# Substitutions in a minibinder against a Mixia osmundae LEA-2 protein

The surface this binder covers is largely hydrophobic, with an exposed β-strand edge offering backbone hydrogen bonds. It belongs to a late embryogenesis abundant protein of Mixia osmundae that contains an LEA-2 subgroup domain.

Target: MKTAVLAFAALAGLASAAPAPAASKSLAAPNSKSGVAALIGQLKLIDNITVTIPVDTAPTDNLVEASFFVTNGLPNLGLYAETIQFNSLRVSASVNKTVYASFSYTFKPPLQVPGGKTVSSPTIPNVLLTQGFDNSLALLDAFGGPQGYLDLATTASLTVKSSLLFGIIQAPITVTLPYNQKNVTTFFNFE

Starting binder, 65 residues: DDLQDFADFLKEVVKERKIPGFDVDISVENIDGEPVLSFTFASQKSFDLMVEIMEEVAEEYLEQQ

Predicted starting complex, target first:
Amino acid sequence: MKTAVLAFAALAGLASAAPAPAASKSLAAPNSKSGVAALIGQLKLIDNITVTIPVDTAPTDNLVEASFFVTNGLPNLGLYAETIQFNSLRVSASVNKTVYASFSYTFKPPLQVPGGKTVSSPTIPNVLLTQGFDNSLALLDAFGGPQGYLDLATTASLTVKSSLLFGIIQAPITVTLPYNQKNVTTFFNFE
Amino acid sequence: DDLQDFADFLKEVVKERKIPGFDVDISVENIDGEPVLSFTFASQKSFDLMVEIMEEVAEEYLEQQ
Repeated sequence: MKTAVLAFAALAGLASAAPAPAASKSLAAPNSKSGVAALIGQLKLIDNITVTIPVDTAPTDNLVEASFFVTNGLPNLGLYAETIQFNSLRVSASVNKTVYASFSYTFKPPLQVPGGKTVSSPTIPNVLLTQGFDNSLALLDAFGGPQGYLDLATTASLTVKSSLLFGIIQAPITVTLPYNQKNVTTFFNFE
Repeated sequence: DDLQDFADFLKEVVKERKIPGFDVDISVENIDGEPVLSFTFASQKSFDLMVEIMEEVAEEYLEQQ
């Protein structure tokens, strides 16, 4: 019974429950990391960010708003659909290793993302422009349009609430996970 | 109980592997009256390694039951 692996793999993708029991997946196997990295890529924590810049206040308080999409790339396998619950996020957004924005947010209620689905985040208020408004605006000019790309360093608190029974382990699993994303598409909207 | 036994098993597996840079905290927490298996990873690398370890040891644990 591979129930515990399936539940844990829900946060990394289901290819660990993989089609080929193929050729024992040893930790020393060549390309084992590339396989796992591909599976993790199916769990897109944050995608298609919209940053809303209140023009009346942001120049003074350096605060903006953000929203984004969250995709649970795990397949919906019928009786064993994996829903991932997002409890909280802490995010630092950077360009060329310089952090331009950061926030922490606790979802109330927790954000439910069923397997194979994409959901919208709520609007995240009070996102701090850590380089200040003027330097952030200069960054937007360098992008050359209303669209740019941010590197994200995220720490996520996630719970797997699954109809998958872990055989002898029938309990929810909570994971606190640092997760990095490169070149996340970001749209800038002035209000 | 059974969840704490599983958590203790995983802790021993992690300890026995002695992988440099691998850092995970495994605990059973009570959240709203429900026991929850909790993992805290220091890095994405530690998470990736734990996924590989879980794939390897899941059948071993079931055989020991």

The binder's second strand pairs with target P172, T174 and T176, while its two helices meet nonpolar side chains nearby. Nothing here is measured in a laboratory: all structures and outcomes are computed.

## 1. E34M/F41L

What does E34M/F41L, in the binder's second strand, do to the starting design?

Result: It is predicted to impair binding severely. M34 meets target P172 as the glutamate did. L41 keeps its backbone bond to target T176 but loses the ring's contact with V175. That loss may matter, though the substitutions are not tested separately.

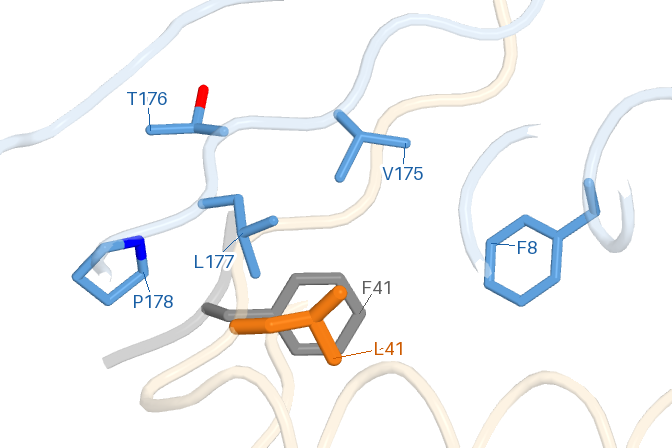
F41L near target V175 and T176, with the old side chain gray, the new one orange and target residues blue. Only one of the repeated predictions is pictured each time, with dashes for its possible hydrogen bonds; the description keeps to bonds found in a majority of the models.

## 2. K45E/D48Y/E59V

How does the starting design respond to K45E/D48Y/E59V in its second helix?

Result: It becomes more likely to bind, by the model. None of the original residues has a steady target contact. The binder now repositions, with E45 against target I40 and Y48 against I40 and P75, while V59 makes no lasting contact. A tyrosine ring plausibly suits this nonpolar patch better than aspartate, but no single substitution can take the credit. All three carry forward in the running best.

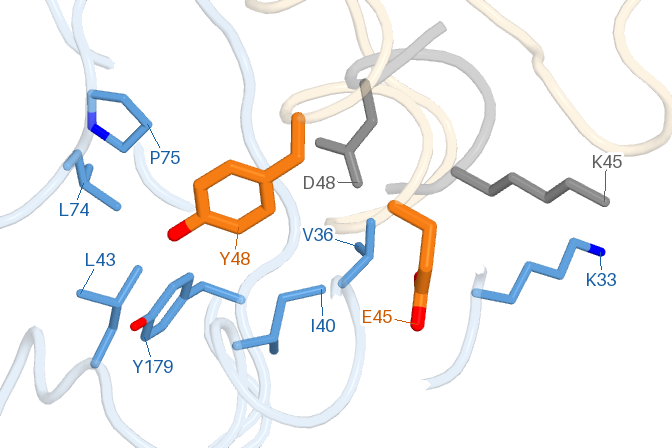
D48Y and K45E with target V36, I40 and P75.

## 3. V36I/F41I/Y48F

What follows from V36I/F41I in the second strand, together with Y48F in the second helix?

Result: Affinity is expected to fall sharply from the running best. Binder I36 retains target P172 but loses I173 and T174, while I41 preserves the phenylalanine's contacts. F48 keeps target I40 and trades P75 for L14 and V36. In the altered placement, binder Q44 also leaves target Y179 and N180. Even conservative substitutions can apparently disturb the fit in combination.

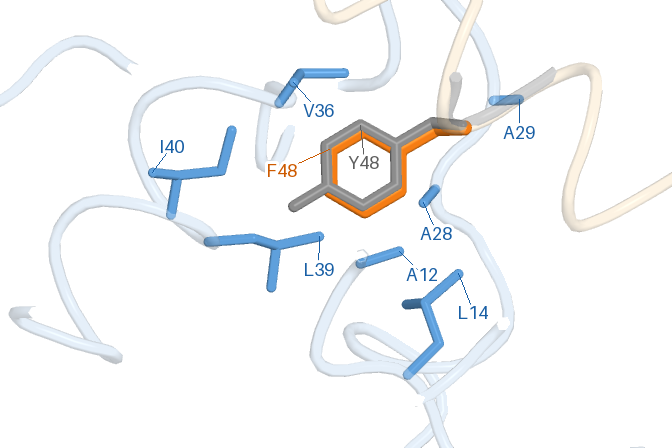
Y48F near target L14, V36 and I40, with the old binder overlaid on the new pose.

## 4. V36G/Q44I/F47I

How does V36G/Q44I/F47I, spanning the second strand and helix, compare with the running best?

Result: This design is less likely to bind, by the model. Binder V36 covers target P172, I173 and T174, whereas glycine only grazes A171 and P172. I44 keeps target I40 but loses Y179 and the hydrogen bond to N180. I47 retains target L177 and finds A12, but gives up the ring's contacts with L74, P75, L77 and V175. New contacts from binder I31 and D32 seem insufficient to compensate.

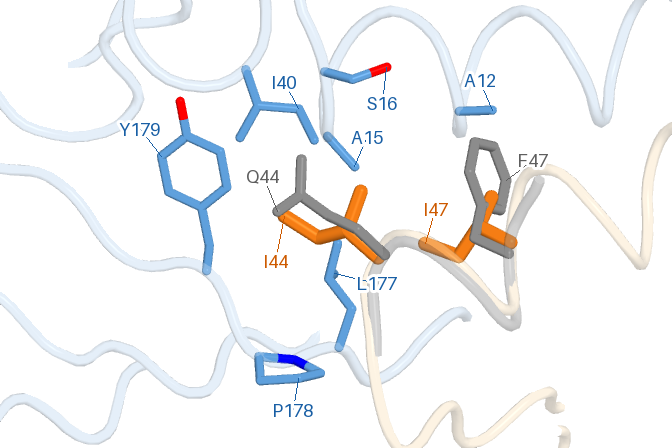
F47I and Q44I near target A12, I40, L177 and Y179, with the old binder overlaid on the new pose.

## 5. L3N/S43N

What happens with L3N/S43N, in the first helix and a loop?

Result: The pair is predicted to impair binding. Binder L3 rests against target A171, but N3 merely brushes I169. Position 43 stays at the fringe of target P178 with either side chain. The binder moves, and its E34, V36 and L37 all lose target P172, suggesting that the leucine helps seat this end of the strand pairing.

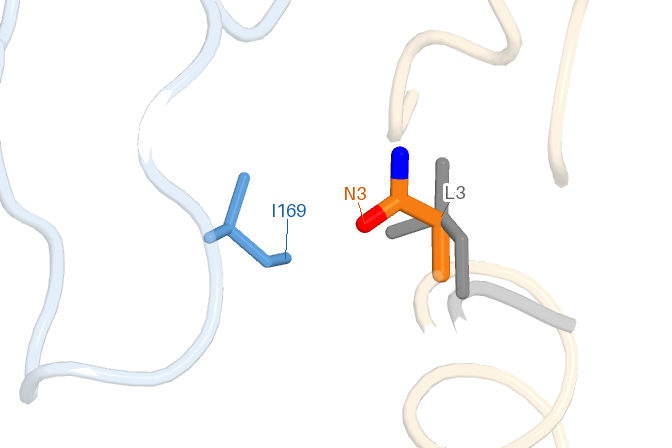
L3N near target I169, with the old binder overlaid on the new pose.

## 6. A58Q

What is the effect of A58Q in the second helix?

Result: It is expected to enhance affinity. The alanine has no steady contact, whereas glutamine reaches target F166. As the binder resettles, its F6, M54 and V57 meet F166 too. The longer side chain probably helps gather this aromatic ring into the interface. A58Q joins the running best.

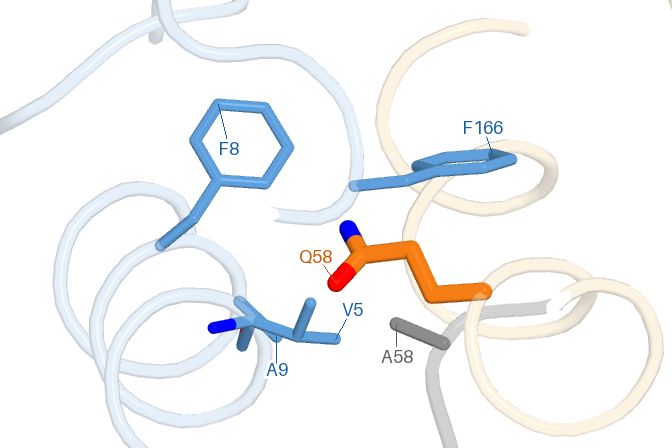
A58Q near target F8 and F166, with the old binder overlaid on the new pose.

## 7. E45I

How does E45I, also in the second helix, affect the running best?

Result: Predicted binding is about the same. The glutamate lies against target I40, while isoleucine, in a shifted arrangement, only skims target V36 and I40. Neither negative charge nor extra hydrophobicity appears decisive here. E45 stays.

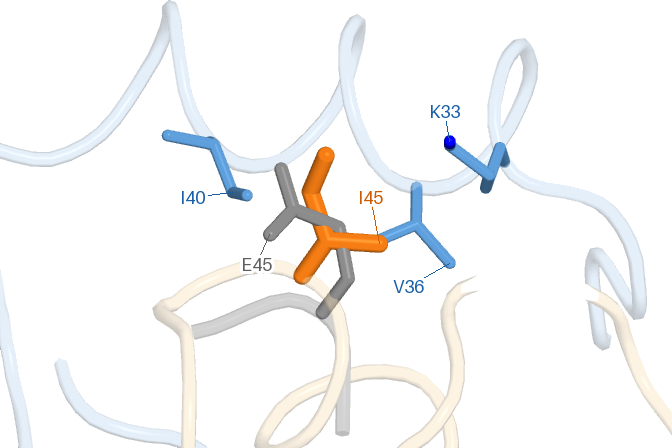
E45I beside target K33, V36 and I40.

## 8. D2L/Q44E

What does D2L/Q44E, with a substitution in each helix, do?

Result: It is predicted to improve binding. Unlike the aspartate, L2 reaches target I169, a natural hydrophobic partner, and binder L3 joins it. E44 keeps the glutamine's contacts with target I40 and Y179 and its backbone bond to P178, but hydrogen-bonds to the backbone of G41 instead of N180.

With the accompanying movement, binder Y48 gains target L39 and binder Q58 bonds to the target's L165 backbone, although binder F6 and M54 leave F166. Either substitution could be responsible, and both enter the running best.

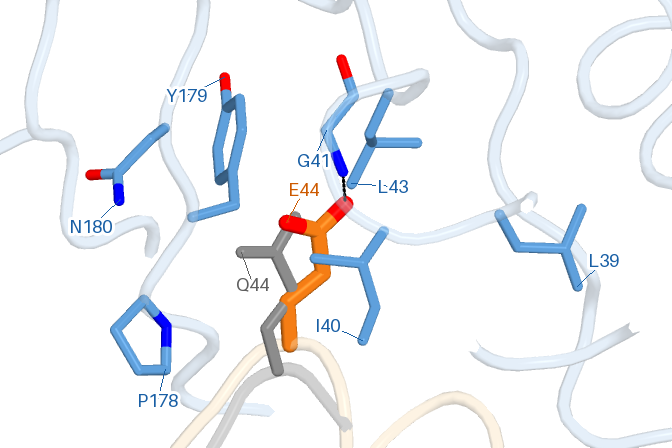
Q44E among target I40, G41, P178, Y179 and N180.

## 9. P20Y/E44D

How does the design fare with P20Y in a loop and E44D in the second helix?

Result: The pair is expected to reduce affinity. Position 20 has no steady contact before or after. D44 still meets target I40, P178 and Y179 but loses the hydrogen bond to G41, perhaps because it is a methylene shorter. Binder L3 and Q58 also lose target I169 and L165, respectively. An indirect effect of replacing the proline remains possible. The running best stands.

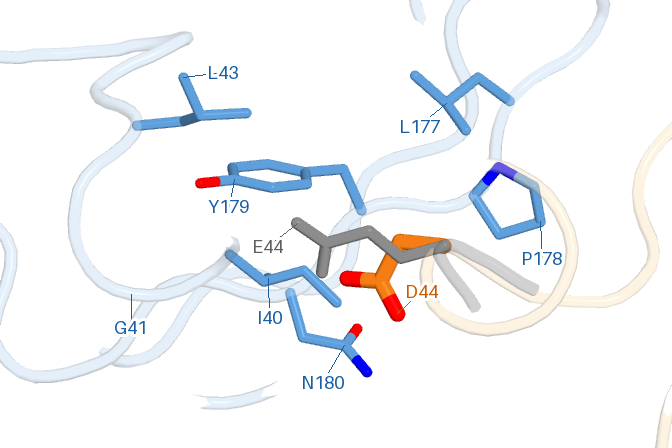
E44D with target I40, G41 and Y179.

## 10. P20E/F39H

What comes of pairing P20E in the loop with F39H in the second strand?

Result: The design is far less likely to bind, by the model. E20 gains a backbone hydrogen bond to target K33. H39 keeps the strand pairing with target T174 and T176 but abandons L77 and I173 for Y80, which binder F47 and V51 now also meet. A polar imidazole may be a poor match for the phenylalanine's hydrophobic site, though P20E could contribute.

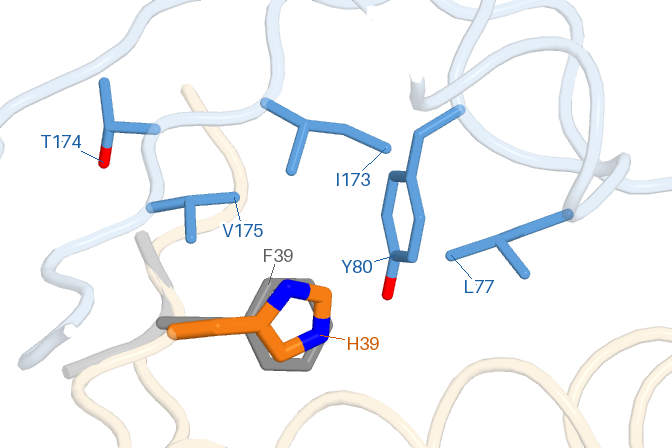
F39H with target L77, Y80 and I173.

## 11. F41P/E55D

What does F41P/E55D, in the second strand and helix, change?

Result: Binding is predicted to be impaired. P41 still touches target V175, but the backbone bond to T176 disappears, consistent with proline lacking an amide hydrogen. The shorter D55 no longer reaches target F166. Either loss could explain the decline.

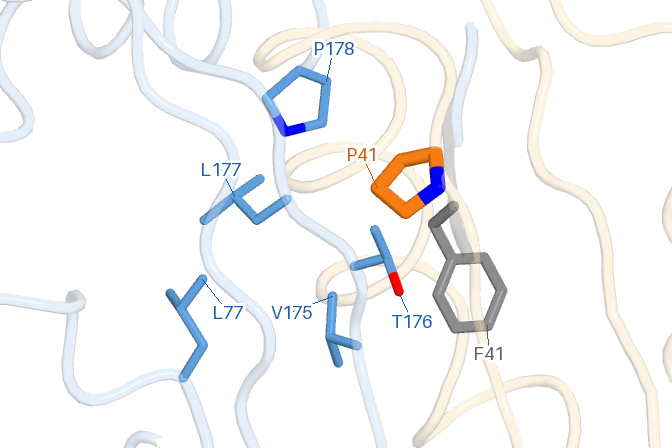
F41P beside target V175 and T176.

## 12. I19T

How does the loop substitution I19T compare with the running best?

Result: Expected affinity is essentially unchanged. Neither side chain makes steady contact with the target, which probably explains the tolerance. I19 is retained.

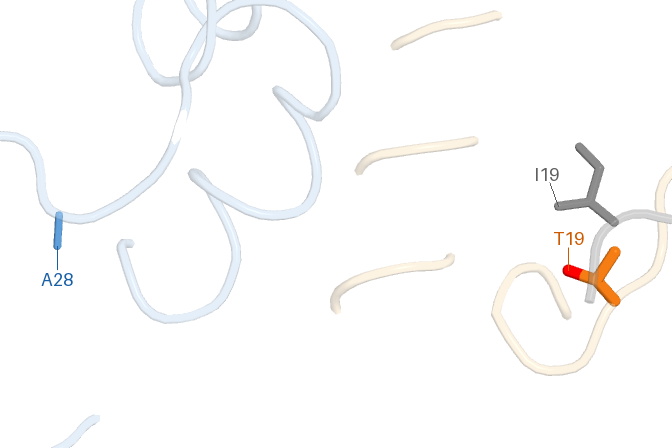
I19T, with target A28 shown.

## 13. L3K

What happens with L3K in the first helix?

Result: This substitution alone is predicted to impair binding greatly. Lysine keeps the leucine's contact with target I169 but loses A171. As in design 5, the binder shifts and its E34, V36 and L37 release target P172. Both polar replacements support the inference that a hydrophobic side chain here holds the neighbouring strand in place.

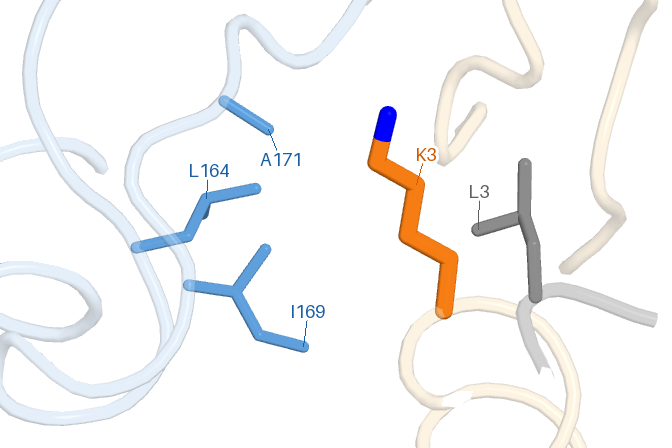
L3K near target L164, I169 and A171.

## 14. F6Q/E45K/V51A

How does F6Q/E45K/V51A, spread across both helices, fare?

Result: It is expected to reduce affinity drastically. Binder F6 touches target L164 and L165, E45 touches I40, and V51 touches P75 and L77, yet none of their replacements holds a steady contact. Binder L3, E34 and V36 also lose partners. Removing hydrophobic bulk from both helices is a plausible cause, though the individual effects are unresolved.

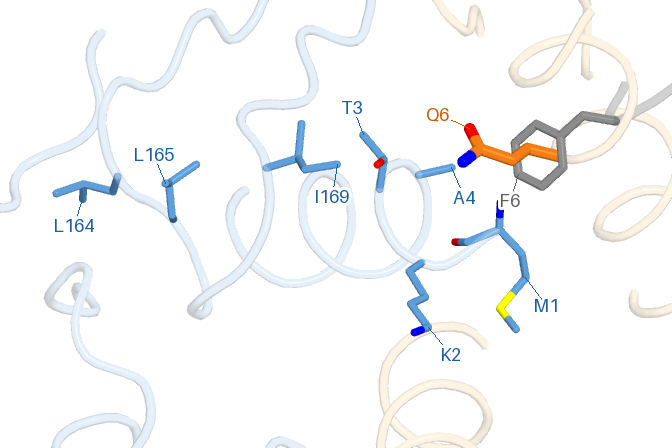
F6Q near target L164, L165 and I169.

## 15. F6W/E52N

What is the outcome of F6W in the first helix with E52N in the second?

Result: The design is less likely to bind than the running best, by the model. W6 leaves target L164 and L165 for P19, A20, P21, I168 and I169, and hydrogen-bonds to the backbone of A18. Position 52 remains marginal, near target V36. Meanwhile, binder L2 and L3 lose target I169, and Q58 loses its bond to L165. The bulkier ring may win its new contacts by displacing more useful ones.

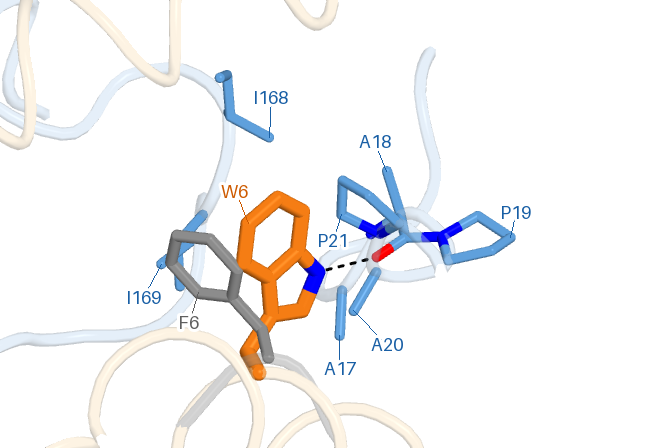
F6W near target A18, P21, I168 and I169, with the old binder overlaid on the new pose.

## What this target wants from a binder

The overall best is design 8, carrying D2L/Q44E/K45E/D48Y/A58Q/E59V. It has a confidently modelled interface and is far more likely to bind than the starting design, by the model.

Final binder: DLLQDFADFLKEVVKERKIPGFDVDISVENIDGEPVLSFTFASEESFYLMVEIMEEVQVEYLEQQ

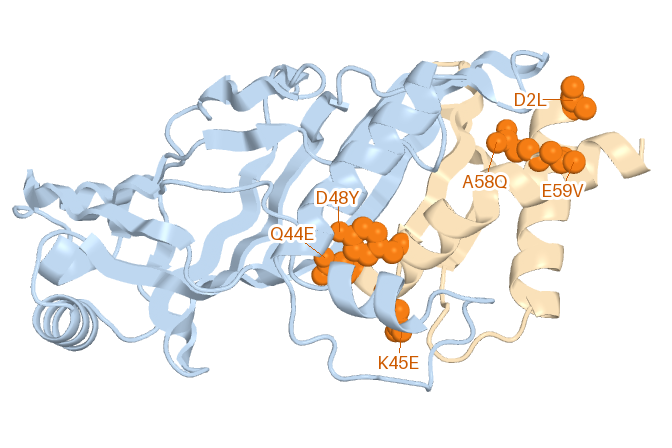
The final complex, with the target pale blue, the binder pale orange and side chains that differ from the start as orange spheres.

The predictions favor a binder strand paired with target P172, T174 and T176 through the backbones of L37, F39 and F41. They favor keeping valine at binder position 36 and phenylalanine at 39 and 41, over target I173 and V175.

Around that strand, the favored side chains are mostly hydrophobic. Binder L2 and L3 cover target I169 and A171, and binder F6 meets L164 and L165. Binder F47 and V51 cover target P75 and L77, while binder Y48 lies against L39 and I40. The favored polar residues have some reach: binder E44 bonds to the target's G41 backbone, and binder Q58 bonds to the L165 backbone beside F166. Binder positions 19 and 45 tolerate threonine and isoleucine, respectively.

The predictions argue against polar residues at binder positions 3 and 39, proline in the paired strand, shorter side chains at 44, 47, 51 and 55, and glutamine or tryptophan at 6. Only A58Q and L3K shift the outcome as single substitutions, so most of these preferences remain inferences from combined changes.